Student: A phenylalanine on a helix, in a site that also holds several arginines, marks our target, a KTSC domain-containing protein from Paraburkholderia eburnea.

Target: MTMTPVVSRIFAEIGYDPATRQMKVRFRDGRVHIHRRVPAFVYERFIESPRKYAYYQSKVERHYPAGYHEAEDHLED

Starting antibody Fv: VH: EVQLVESGGGVVQPGRSLRLSCAASGFTFEDTTMHWVRQAPGRGLEWVAVISFRGSWKHYVDSVKGRFTISRDNSKNTLYLQMNSLRAEDTAVYFCASLAEYGIDETAYWGQGTLVTVSS VL: DIQMTQSPSSLSASVGDRVTITCRASQSIRDDLNWYQQKPGKAPNLLIFAASKLQSGVPSRFSGSGSGTEFTLTISSLQPEDFAAYYCLQDKRAPWTFGQGTRLEIK

Predicted structure:
Amino acid sequence: MTMTPVVSRIFAEIGYDPATRQMKVRFRDGRVHIHRRVPAFVYERFIESPRKYAYYQSKVERHYPAGYHEAEDHLED
Amino acid sequence: EVQLVESGGGVVQPGRSLRLSCAASGFTFEDTTMHWVRQAPGRGLEWVAVISFRGSWKHYVDSVKGRFTISRDNSKNTLYLQMNSLRAEDTAVYFCASLAEYGIDETAYWGQGTLVTVSS
Amino acid sequence: DIQMTQSPSSLSASVGDRVTITCRASQSIRDDLNWYQQKPGKAPNLLIFAASKLQSGVPSRFSGSGSGTEFTLTISSLQPEDFAAYYCLQDKRAPWTFGQGTRLEIK
Repeated sequence: MTMTPVVSRIFAEIGYDPATRQMKVRFRDGRVHIHRRVPAFVYERFIESPRKYAYYQSKVERHYPAGYHEAEDHLED
Repeated sequence: EVQLVESGGGVVQPGRSLRLSCAASGFTFEDTTMHWVRQAPGRGLEWVAVISFRGSWKHYVDSVKGRFTISRDNSKNTLYLQMNSLRAEDTAVYFCASLAEYGIDETAYWGQGTLVTVSS
Repeated sequence: DIQMTQSPSSLSASVGDRVTITCRASQSIRDDLNWYQQKPGKAPNLLIFAASKLQSGVPSRFSGSGSGTEFTLTISSLQPEDFAAYYCLQDKRAPWTFGQGTRLEIK
């Protein structure tokens, strides 16, 4: 899954795989959330949002909970 | 009310081309990932192709790669399947569909299908 | 690619019977499995998604269970309108794949 760096105080990078409909969110604090069955338009609007954290809370977390897996790697800080 | 209406099927000879259309209404088509699924007479369902909501990602079953092209025109709420180099084994009823998506739209919508017959 | 194998290919049963149809995946698909019903000459209808979640409007006699590689669809008390073909579909990874189908006939 290709991760795209984003301009955000909360998020470092976001990736999406349309073949699996998984969205991976890397937070700047090193946490990683994996959301399953995410529609492609939800991902693209998240990437495009000027208020990414508000979008994430209302459109991603509420409907596509990250119900598992903490970070598999912790390369930064 | 959601409707998906396929058209463009018919009888053609092997090696010829057809273009299928699917007119959509009653839902936000421009936000929806769309699929083609086919069913040969007396046989089971076979997934054929998928296209993301803006058309930036497409995927095909191996048997049609290089011959079929899925596309969409969101301004017309229409999904397409261009079928080139048709073979007898492509004979089927072709359905357009939105498949179930967890969390937002947990309903799948299907058209009634259009028959494509490839025979000499 | 992920292959789905259904069993049985066909079965006959009486109204009121409990019916079980199974579907096996060639690799783990977690709970990314859907069940469809298709009546002759009609488009498929979704019954179960995410292995066990009942689609809105589907009668409660239908249920799904399983995870990983083995899944079941159960009809607890067969009704005359349940005459149909049944298909499982994995949607974990493209290409999406159906099982070969199960034809259910009433005796």

How do we judge substitutions?

Tutor: Every structure and outcome here is computed, and nothing is measured in a lab. Each step is compared with the incumbent, the best design so far. Binder residues are labelled VH or VL and numbered sequentially along each chain; the rest, like that phenylalanine, F41, are the target's.

Student: VH G103, in CDR-H3, hydrogen-bonds to H63 through its backbone. Should VH G103→E be considered a gain-of-binding variant?

Tutor: No, it is predicted to lose binding. The glutamate pairs with R37, but the H63 bond goes and neighboring contacts shift. This position may have little room for a side chain.

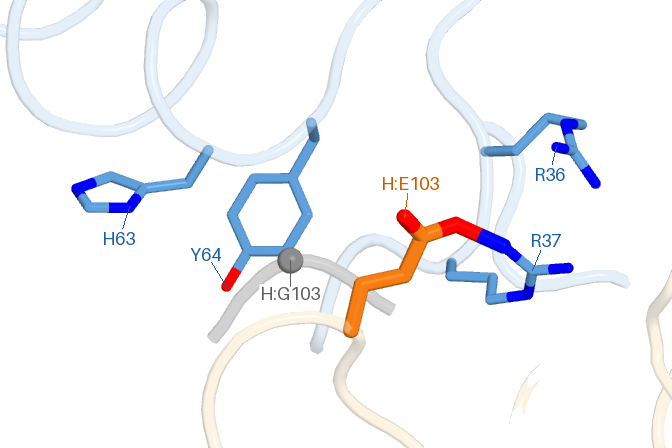
VH G103→E near R36, R37, H63 and Y64, with the old side chain gray, the new one orange and target residues blue. In every panel, a dashed line is a polar contact in that particular model; a bond that most other predictions lack is treated as absent in the text.

Student: VH T33, in CDR-H1, grazes A40, and VH D105, in CDR-H3, has no lasting contact. Would you expect VH T33→D + VH D105→N to loosen the hold?

Tutor: No, the predicted hold tightens, making this the incumbent. Their contacts hardly change, so they explain neither the gain nor which substitution supplies it.

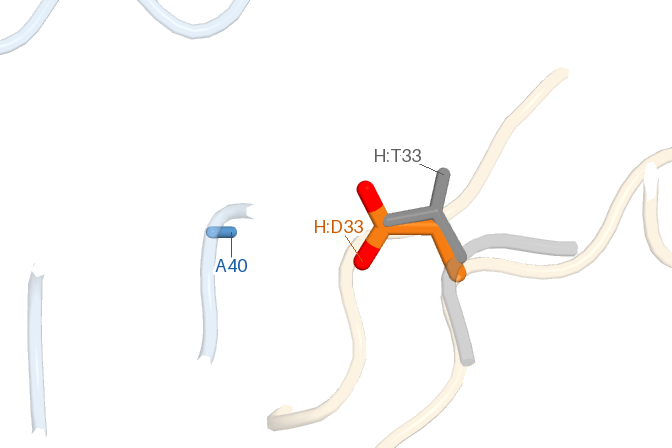
VH T33→D beside A40.

Student: VH D33 only brushes A40. Is VH D33→N a stronger binder?

Tutor: No, it is predicted to be far weaker. Asparagine brushes A40 too and has a similar shape, so the negative charge probably matters, perhaps because of the site's arginines.

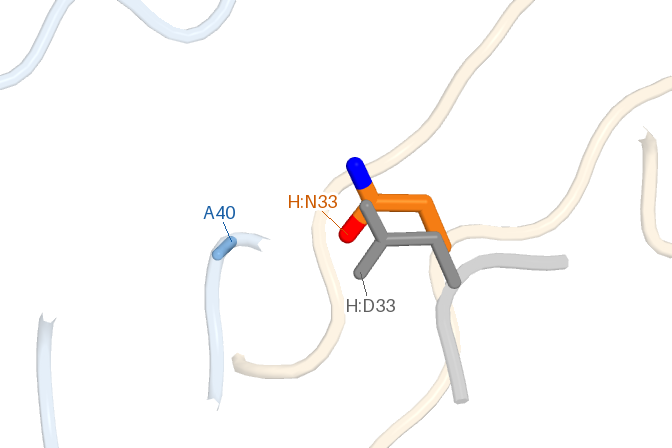
VH D33→N beside A40.

Student: VH I104, in CDR-H3, rests on H63. VL R93, in CDR-L3, touches T20 and hydrogen-bonds to D77's backbone. I'm worried VH I104→Y + VL R93→W might wreck binding. Should I be?

Tutor: Yes, binding is predicted to worsen sharply. The tyrosine meets F41 instead of H63, and the tryptophan keeps T20 but loses the hydrogen bond. Either ring could be a poor fit.

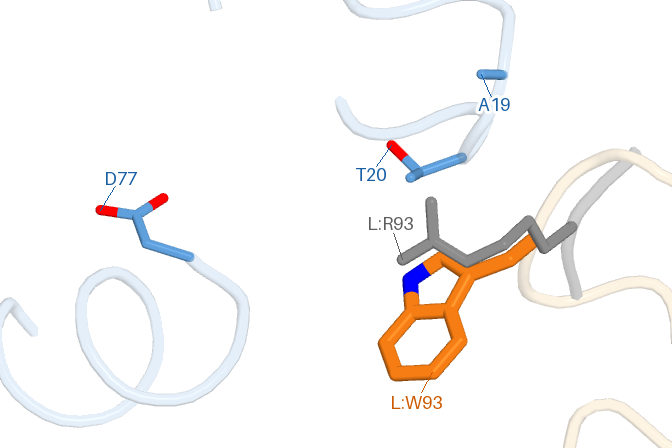
VL R93→W with A19, T20 and D77.

Student: VH R54, in CDR-H2, forms salt bridges with E44 and E48, while VL K92 skims A19, T20 and D77. Does VH R54→D + VL K92→Q gain binding?

Tutor: No, the predicted loss is large, with no reliable pose. An aspartate facing glutamates should be repelled, though the glutamine may contribute.

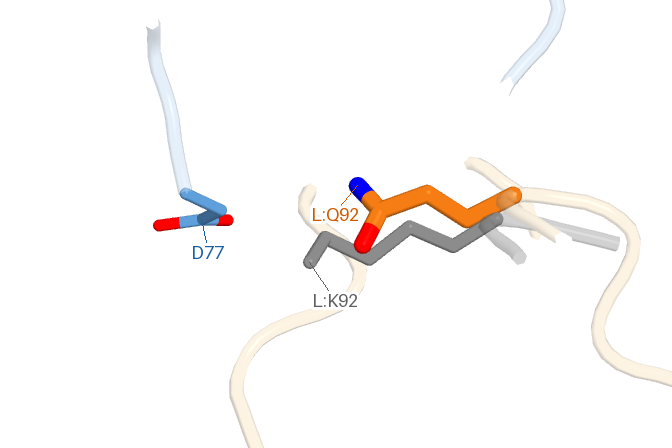
VL K92→Q near D77, overlaid on the incumbent's pose.

Student: VH G103 now lightly touches H63 and Y64, and VL D32, in CDR-L1, pairs with R36 and R37. Would VH G103→F + VL D32→N loosen the hold?

Tutor: Yes, it loosens in the model. The phenylalanine takes over H63 from VH I104, the asparagine merely grazes R21 and R37, and VH D31 loses its salt bridge to R45. Both crowding and lost charge are plausible causes.

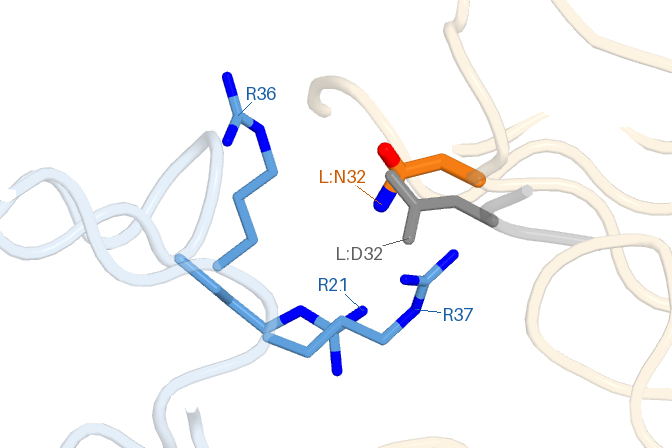
VL D32→N with R21, R36 and R37.

Student: VH D33 grazes A40, and VH W57, in CDR-H2, lies against P18 and A19. Is VH D33→I + VH W57→M stronger?

Tutor: No, it is predicted to be much weaker, and its placement is uncertain. Losing either the charge or the broad ring could be responsible.

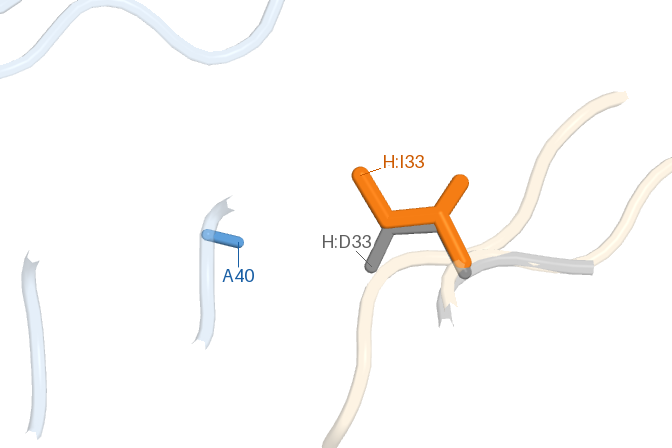
VH D33→I near A40, overlaid on the incumbent's pose.

Student: VH S52, in CDR-H2, makes no consistent contact. Should I worry about VH S52→T?

Tutor: No, it is expected to enhance binding and becomes the incumbent. Threonine settles against A40, and VL R30 gains a salt bridge with D73. The added methyl group probably fills a small gap beside the alanine.

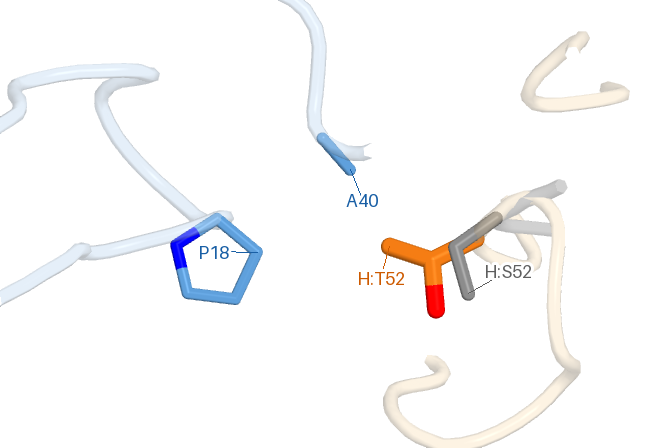
VH S52→T with P18 and A40.

Student: VH W57 covers P18 and A19. VH Y102, in CDR-H3, leans on R37 and has a backbone hydrogen bond with Y64. Is VH W57→T + VH Y102→F a gain-of-binding variant?

Tutor: No, it loses a great deal of predicted binding. The phenylalanine keeps those contacts and also lies against Y64, whereas the threonine reaches only P18. That points toward the missing tryptophan, without isolating it.

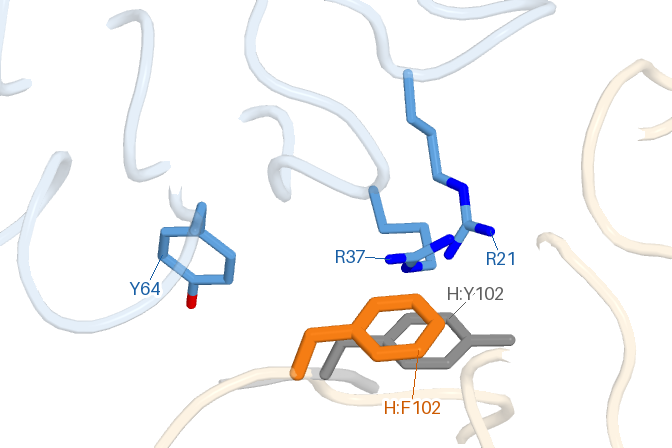
VH Y102→F with R21, R37 and Y64.

Student: Again VH W57 spans P18 and A19, and VL A50, in CDR-L2, just reaches R37. Would you expect VH W57→V + VL A50→Q to loosen the hold?

Tutor: Yes, the modelled hold loosens greatly. Glutamine rests on R37, but valine misses A19. Smaller side chains seem unable to cover this loop, although each comes paired with another substitution.

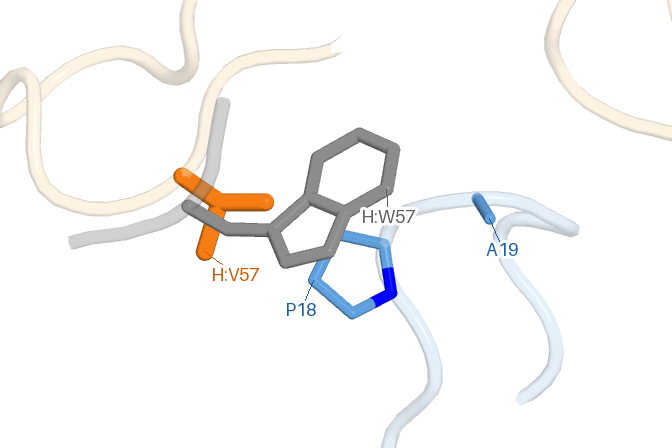
VH W57→V with P18 and A19.

Student: VH D33 still only skims A40. Is VH D33→I alone a stronger binder?

Tutor: No, it is predicted to be far weaker, with no dependable pose. Isoleucine thus suffices for a large loss, so the earlier pairing says little about VH W57→M. As with asparagine, the missing charge is the likely reason.

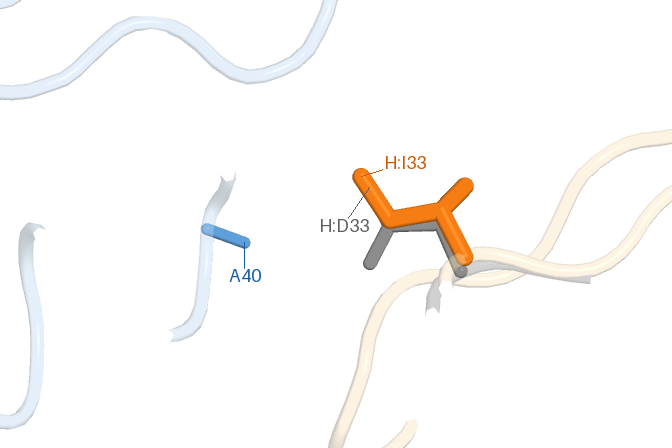
VH D33→I beside A40, laid onto the incumbent's pose.

Student: VL S28, in CDR-L1, brushes E72. Might VL S28→Y wreck binding?

Tutor: No, it seems to leave predicted binding alone, and the incumbent stays. The tyrosine finds no stable partner, and VL D91 stops packing against R21. Position 28 probably lies too near the rim to matter much.

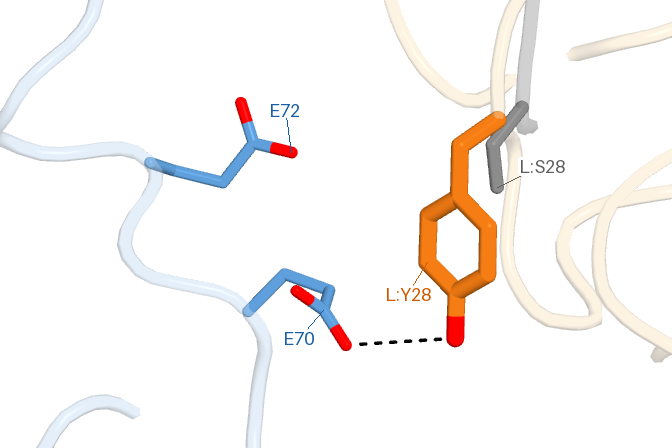
VL S28→Y near E70 and E72.

Student: VH T52 sits against A40. Should VH T52→G count as a gain?

Tutor: No, a large loss is predicted. The A40 contact vanishes, as does the bridge from VL R30 to D73. Glycine presumably reopens the gap and may make the loop floppier.

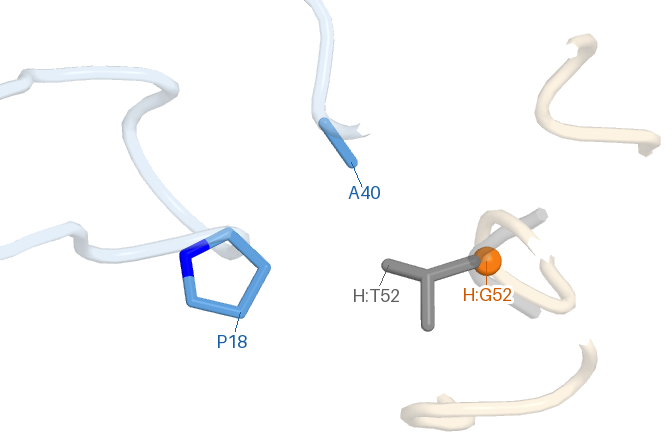
VH T52→G with P18 and A40.

Student: VH H35 has no regular target contact. VL R30, in CDR-L1, touches H69 and E72 and pairs with D73, but also presses against the like-charged R36. Would VH H35→N + VL R30→Y loosen the hold?

Tutor: No, it is predicted to tighten, giving a new incumbent. The tyrosine rests on L75, while VH N35 stays off the target. VH I104 and VH N105 gain contact with F41, and VH E101 replaces VL D91 as R21's salt-bridge partner. Relieving repulsion near R36 may help, but neither substitution can take sole credit.

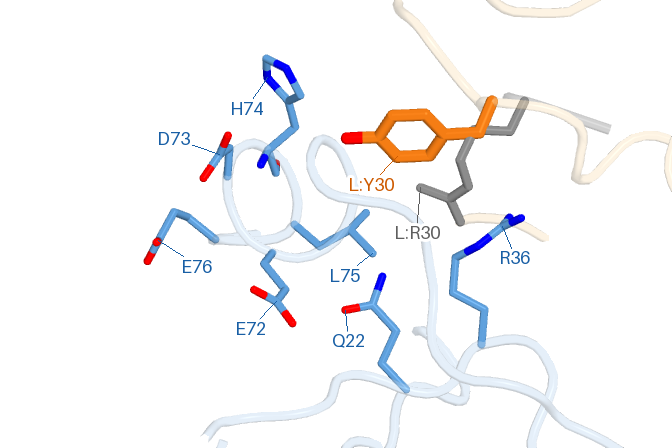
VL R30→Y with R36, E72, D73 and L75.

Student: VL D31 pairs with R36 and R37. VL A94, in CDR-L3, touches A19, and their backbones hydrogen-bond. Is VL D31→W + VL A94→M stronger?

Tutor: No, it is far weaker by prediction. Methionine preserves the A19 contacts, but tryptophan lies on R36 without salt bridges, and the recent CDR-H3 gains disappear. The lost charge is the likelier cause.

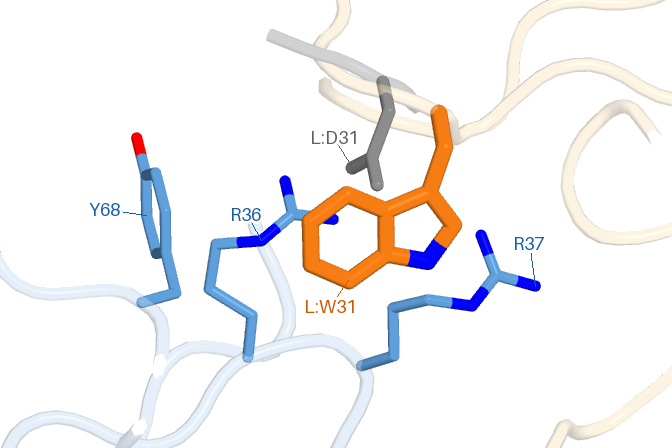
VL D31→W with R36, R37 and Y68.

Student: VH D33 now forms a salt bridge with R21, and VL R93 touches T20. Should VH D33→S + VL R93→Y worry me?

Tutor: Yes, predicted binding worsens badly. The tyrosine keeps T20, but the serine loses R21, even as VL D91 re-engages it. That fits a need for charge at VH 33, though a ring at VL 93 may also hurt.

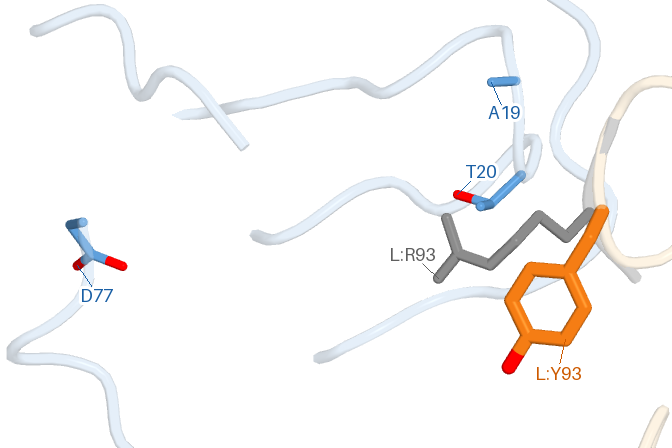
VL R93→Y with A19, T20 and D77.

Student: VH T52 contacts A40, and VL D32 bridges to R36 and R37. Is VH T52→N + VL D32→Y a gain-of-binding variant?

Tutor: No, the model has it losing binding. Asparagine only grazes A40, and tyrosine lies against the arginines without offsetting their charge. Either could account for the drop.

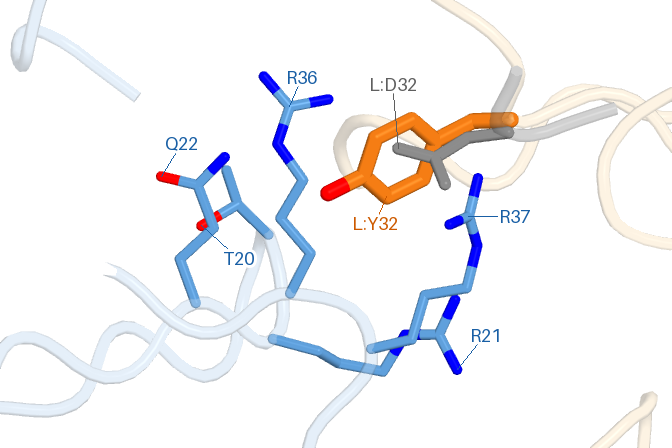
VL D32→Y with R21, R36 and R37.

Student: Which design is best overall?

Tutor: The one carrying VH T33→D + VH H35→N + VH S52→T + VH D105→N + VL R30→Y. It is predicted to bind far better than the start, with a confidently modelled interface.

Its sequence: VH: EVQLVESGGGVVQPGRSLRLSCAASGFTFEDTDMNWVRQAPGRGLEWVAVITFRGSWKHYVDSVKGRFTISRDNSKNTLYLQMNSLRAEDTAVYFCASLAEYGINETAYWGQGTLVTVSS VL: DIQMTQSPSSLSASVGDRVTITCRASQSIYDDLNWYQQKPGKAPNLLIFAASKLQSGVPSRFSGSGSGTEFTLTISSLQPEDFAAYYCLQDKRAPWTFGQGTRLEIK

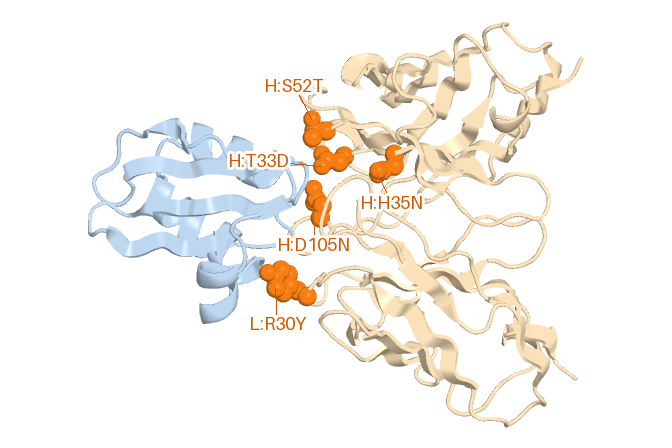
The whole final complex, with the target pale blue, the binder pale orange and side chains that differ from the start as orange spheres.

Student: So what does this target want?

Tutor: The predictions favor matched charges: aspartate at VH 33 for R21, aspartates at VL 31 and VL 32 for R36 and R37, and arginine at VH 54 for E44 and E48. They also favor fitted packing: threonine at VH 52 against A40, tryptophan at VH 57 over P18 and A19, and tyrosine at VL 30 on L75. VH F53 and VH I104 lie against F41, with glycine preferred at VH 103.

The evidence is cleanest for VH 33 and VH 52; most of the rest comes from paired substitutions or contacts alone. The predictions argue against neutralizing or reversing those charges, shrinking VH W57, and putting aromatic rings at VH 103, VH 104 or VL 93.